# Mutating a nanobody against a Psychrosphaera Hpt domain-containing protein

The target was an Hpt domain-containing protein from an unclassified Psychrosphaera.

Target sequence: MMGEETLLKELLALFIEQTRLEIEGLFELLEQKDFIQISHVCHALKGAASNIGANKLNAICFKLELASGSTDISNCLELMQELNDEYVAFKSAIEHELK

Starting nanobody, numbered sequentially rather than by an antibody scheme: QVQLQESGGGLVQAGGSLRLSCAASGTIGSIYLTGWYRQAPGKEREFVATIYSSGLIVYADSVKGRFTISRDNAKNTVYLQMNSLKPEDTAVYYCAVLDITPFLKRYWGQGTQVTVSS

Every structure and every verdict on binding here came from computation, not from experiment.

## I31R

The first mutant, I31R in CDR1, was expected to be a stronger binder than the starting design and became the template. Isoleucine had made no lasting contact, whereas arginine formed a salt bridge with the target's E28. The nanobody's I100 also gained contact with target F27, while its Y32 let go of target F27 and E31. A polar side chain probably suited this acidic patch better than a greasy one.

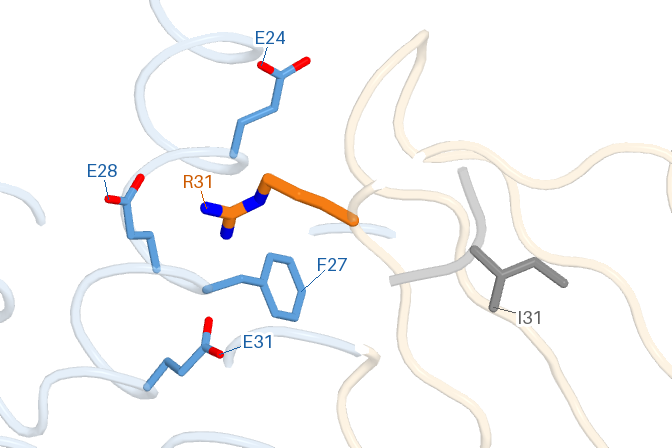
I31R near target E24, F27, E28 and E31, with the old side chain in gray, the new one in orange and target residues in blue. The close-ups each come from a single predicted structure, whose polar contacts are dashed; the text follows the consensus of the predictions, so the two can differ.

## T101K

T101K, in CDR3, left predicted binding about the same and was not kept. Threonine had only grazed target E24, while lysine lay against it and formed a salt bridge with E28. However, the nanobody's L104 lost its packing and backbone hydrogen bond with target N84, which may have offset the gain.

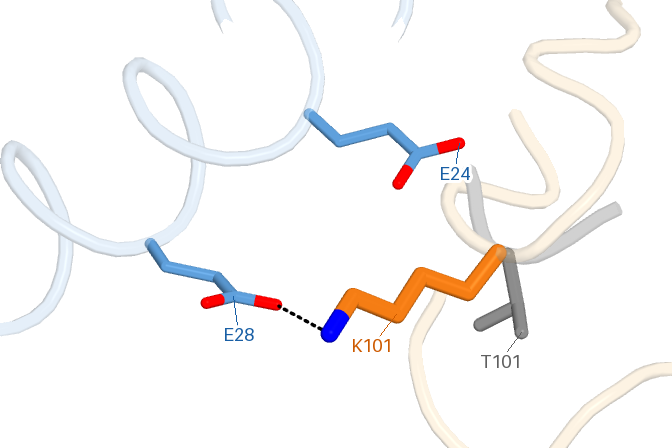
T101K with target E24 and E28.

## L33G

With L33G in CDR1, the nanobody was expected to be a far weaker binder. Leucine had rested against target F27, and the glycine mutant could not be placed reliably. Removing the side chain may have stripped cover from that aromatic ring or loosened the loop.

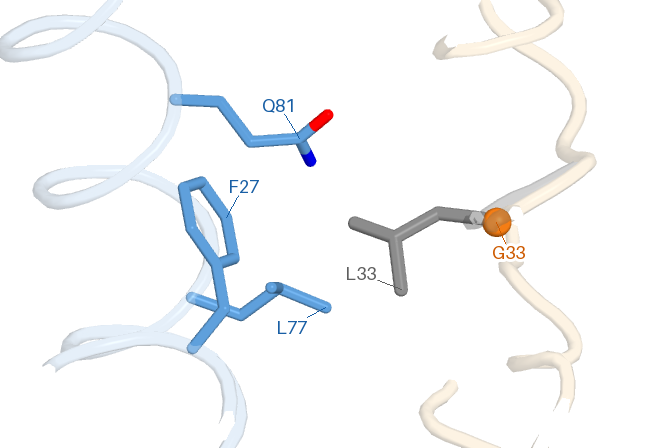
L33G laid onto the template's pose, with target F27, L77 and Q81.

## P102G

The CDR3 mutant P102G was predicted to be a stronger binder, making it the new template. Proline had brushed target R20 and E24, and glycine made no persistent contact, so the contacts did not explain the gain. A more flexible backbone may have helped the loop settle.

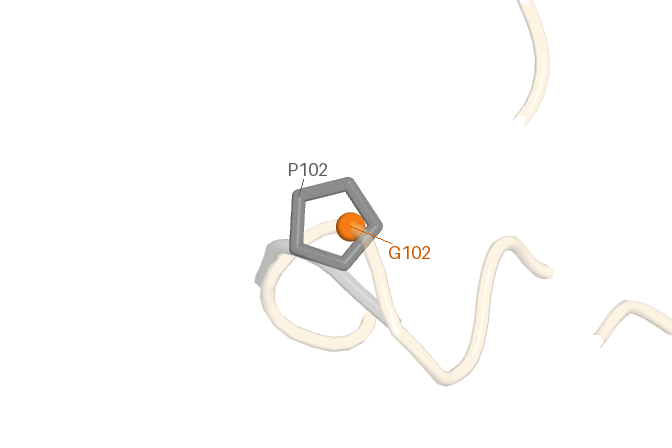
P102G, with no target residue close enough to draw.

## L56S and T101K

Combining L56S in CDR2 with T101K gave what was expected to be a stronger binder, and both mutations entered the template. Serine kept leucine's contact with target E31 and added a hydrogen bond, a plausible benefit beside a carboxylate. Lysine only skimmed target E24, where threonine had by then lacked any stable contact. T101K alone had been neutral, but on an earlier template, so neither mutation could take sole credit.

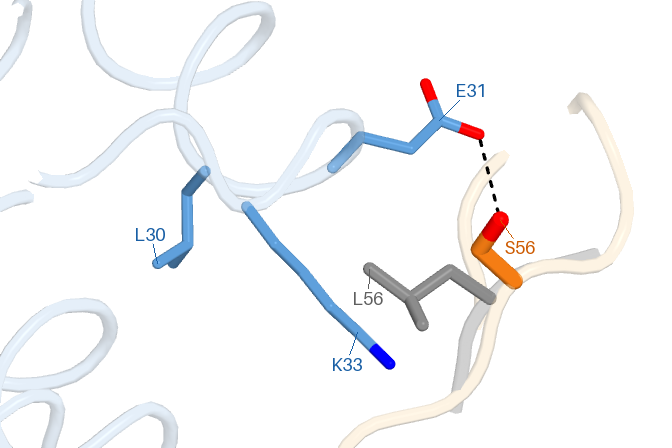
L56S with target L30, E31 and K33.

## I100R

A far weaker binder was predicted for I100R in CDR3. Isoleucine had nestled against target E24 and F27, but arginine merely grazed E28, and the nanobody's R31 lost its salt bridge to target E31. Despite the acidic surroundings, this position seemed to need hydrophobic packing more than positive charge.

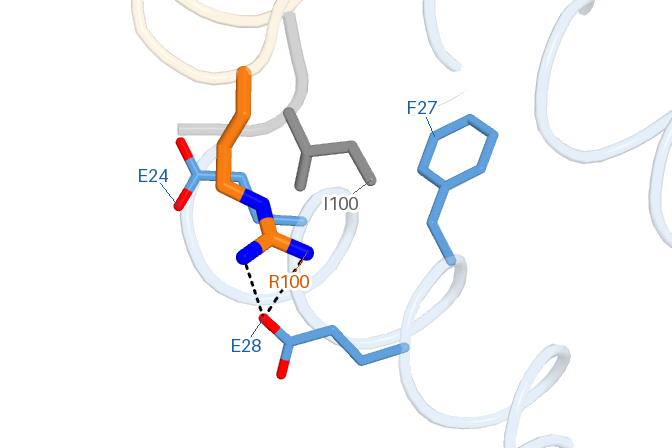
I100R with target E24, F27 and E28.

## I100H

I100H, too, was expected to be a far weaker binder than the template. Histidine held on to target F27 but not E24, and the nanobody's L104 slipped off F27. A flat, polar ring was perhaps a poor substitute for an aliphatic side chain.

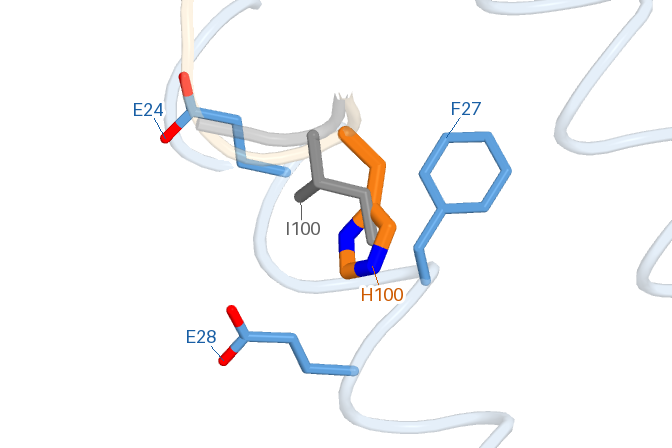
I100H with target E24, F27 and E28.

## L104F

Further along CDR3, L104F produced a far weaker binder in the prediction. Leucine had sat among target R20, I23, E24, F27, N84 and Y87, with a backbone hydrogen bond to N84. Phenylalanine kept most of these neighbours but lost F27 and the hydrogen bond, suggesting that the larger ring could not seat itself in the same way.

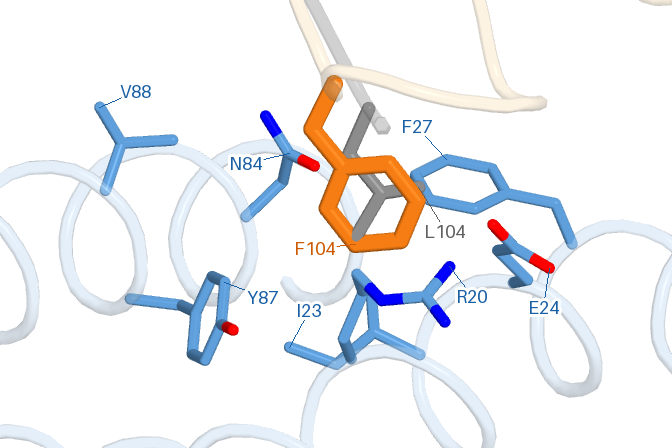
L104F among target R20, I23, E24, F27, N84, Y87 and V88.

## R31I

Restoring the original isoleucine with R31I was expected to make a far weaker binder. Arginine had formed salt bridges with target E28 and E31, and isoleucine offered nothing in their place. The nanobody's Y32 regained its old contacts, but its I100 and L104 both left target F27. Position 31 thus appeared to influence how CDR3 sat as well.

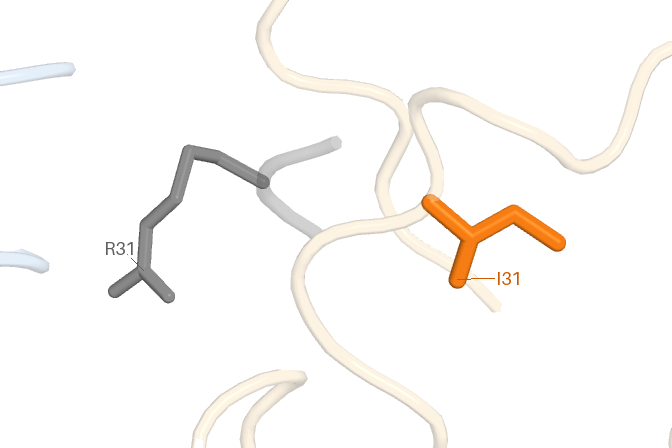
R31I, with the template laid onto the new pose and no target residue close enough to draw.

## F103L

Predicted binding hardly moved with F103L in CDR3, and the template stayed as it was. Leucine leaned on target R20 just as phenylalanine had, and the nanobody's L98 picked up target N84. An aromatic ring was apparently unnecessary here.

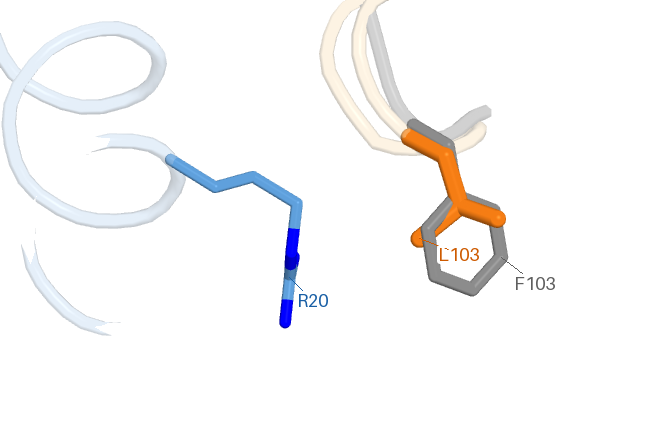
F103L with target R20.

## R31W

The R31W mutant was expected to be a weaker binder. Tryptophan lay against target E31 but could not replace arginine's salt bridges, and the nanobody's L104 lost target F27. Like isoleucine, this largely hydrophobic side chain seemed ill matched to the glutamates.

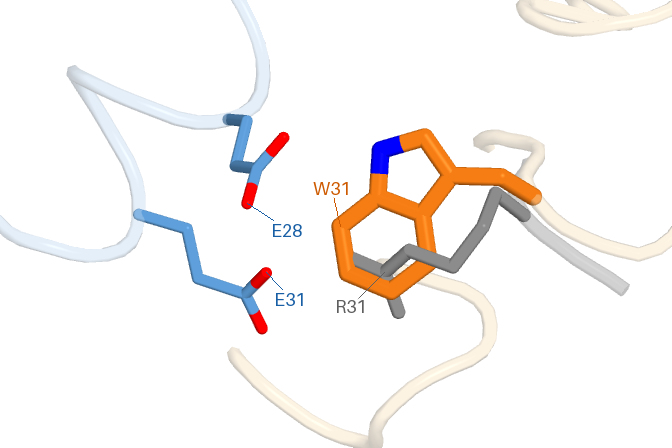
R31W with target E28 and E31.

## Y52A and S56Q

Together, the CDR2 mutations Y52A and S56Q yielded a far weaker predicted binder. Tyrosine had touched target F27 and E31 and hydrogen-bonded to the F27 backbone, whereas alanine scarcely reached E31. Glutamine stayed against E31 but lacked serine's hydrogen bond. Either loss could have mattered, and the pair did not separate them.

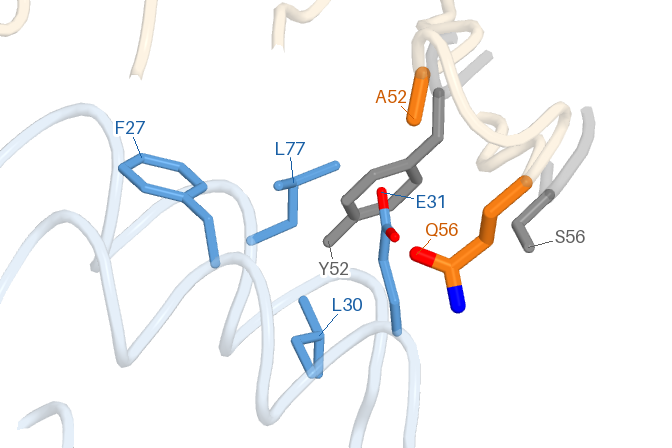
Y52A and S56Q with target F27, L30, E31 and L77.

## T50H and S54D

Another CDR2 pair, T50H and S54D, was expected to be a far weaker binder. Threonine had contacted target L77 and serine had hydrogen-bonded to target E31, but the mutant had no dependable pose. Histidine might have crowded L77, or aspartate might have repelled E31.

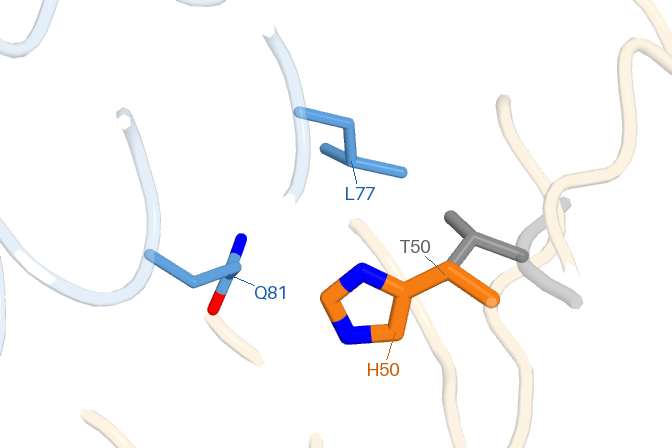
T50H with target L77 and Q81.

## Y59F

Y59F, in CDR2, was modelled as neither a stronger nor a weaker binder and was not adopted. Both rings only brushed target S74, so the tyrosine hydroxyl probably contributed little.

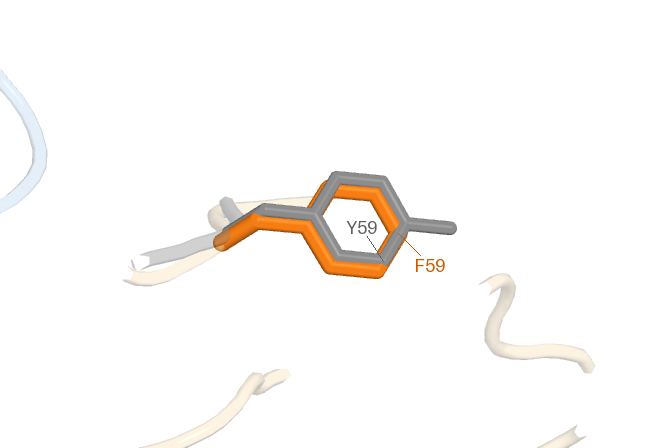
Y59F, with no target residue close enough to draw.

## R31S

With R31S, the nanobody was expected to bind about as well as the template, which kept its arginine. Serine gave up the salt bridges and just grazed target E28, but the nanobody's K101 formed its own salt bridge to E28. That may have compensated, and it suggested that position 31 could manage with a small polar residue when another positive charge was nearby.

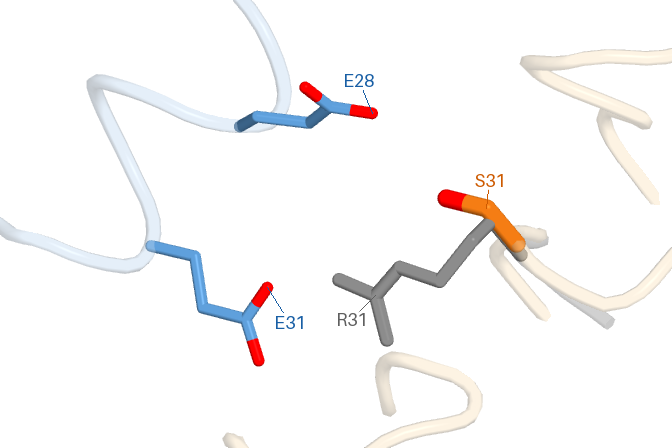
R31S with target E28 and E31.

## I100L

I100L made little difference to predicted binding, so isoleucine stayed. Leucine kept target F27 and lost E24, while the nanobody's L104 came off F27. Histidine had shown the same pattern and fared far worse, so the contacts alone did not explain the difference. Leucine's aliphatic character was the likelier reason.

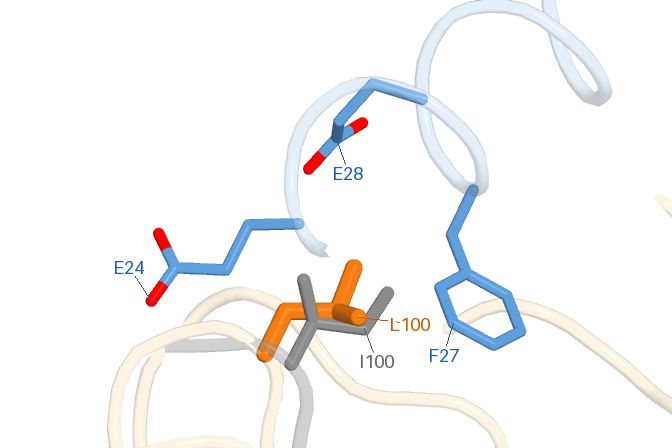
I100L with target E24, F27 and E28.

## I100N

The prediction for I100N was a far weaker binder. Asparagine lost isoleucine's hold on target F27 and only skimmed E24 and E28. The nanobody's L104 also lost target F27 and its backbone hydrogen bond to N84. As asparagine is close to leucine in size, polarity was probably the problem.

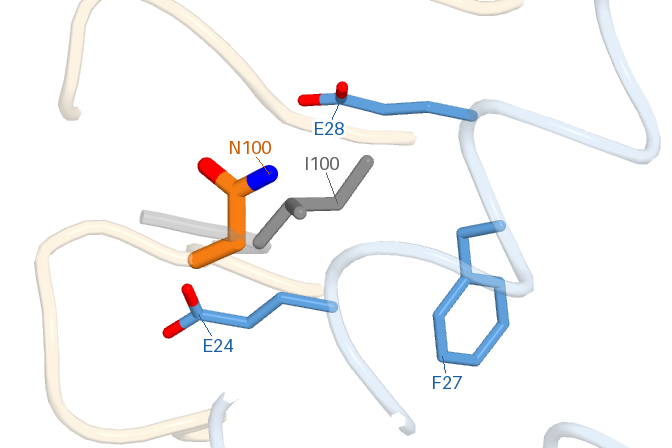
I100N with target E24, F27 and E28.

## S54Y and S56K

Introducing S54Y and S56K into CDR2 was expected to give a far weaker binder. Both serines had hydrogen-bonded to target E31, and no trustworthy pose emerged without them. The larger side chains may not have fitted, although lysine's charge complemented the glutamate.

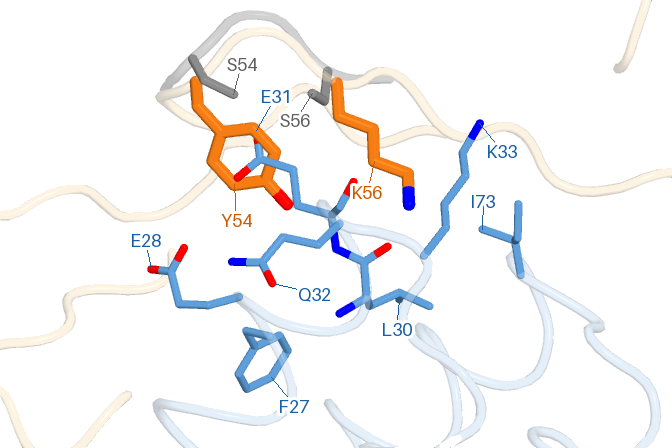
S54Y and S56K laid onto the template's pose, with nearby target residues including F27, L30, E31 and K33.

## S56R and I100R

The mutant carrying S56R and I100R came out as a far weaker predicted binder. The template's S56 had hydrogen-bonded to target E31 and its I100 had rested on target E24 and F27, but the mutant's placement was uncertain. I100R alone had already caused a large drop, so this said little about S56R.

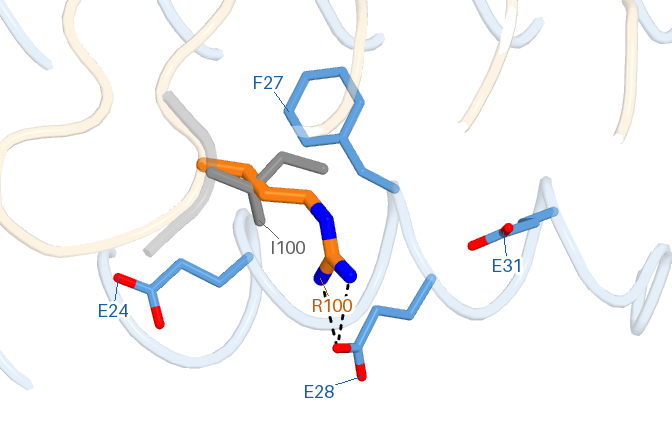
I100R with target E24, F27, E28 and E31.

## What this target wants from a binder

The best design carried I31R, L56S, T101K and P102G. It was expected to be a far stronger binder than the starting nanobody, and its interface was modelled with confidence.

Final sequence: QVQLQESGGGLVQAGGSLRLSCAASGTIGSRYLTGWYRQAPGKEREFVATIYSSGSIVYADSVKGRFTISRDNAKNTVYLQMNSLKPEDTAVYYCAVLDIKGFLKRYWGQGTQVTVSS

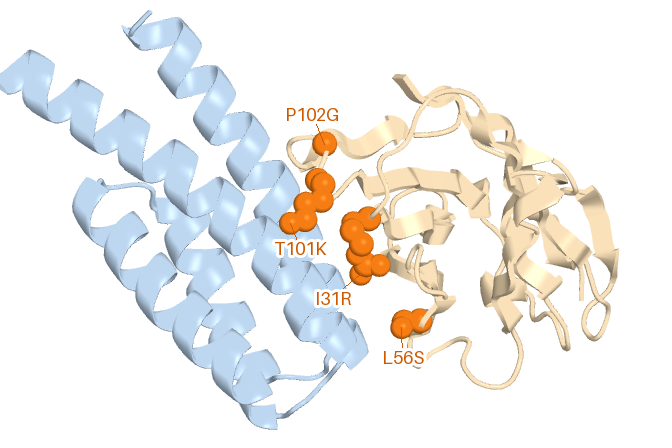
The final complex, with the target in pale blue, the nanobody in pale orange and the mutated side chains as orange spheres.

The predictions favored hydrophobic cover for target F27, supplied by the nanobody's L33, Y52, L98, I100 and L104. Position 100 did best with isoleucine or leucine, position 104 preferred leucine to phenylalanine, and glycine was preferred to proline at 102.

Around target E28 and E31, the predictions favored polar partners: arginine at nanobody position 31, or serine with K101 present. The serines at 54 and 56 and the tyrosine at 52 also engaged this region, though they were only ever changed in paired mutants.

The rest of the modelled interface placed the nanobody's F47, T50 and V58 against target L77, its Y37 and R106 on target Q81, and R106 in a salt bridge with target D85. None of these was tested alone.

The predictions argued against glycine at nanobody position 33, hydrophobic residues at 31, and polar or charged residues at 100, and they suggested caution with larger side chains at 50, 54 and 56. Positive charge was not a general answer to this acidic surface, since it appeared useful only where it displaced no hydrophobic packing on target F27.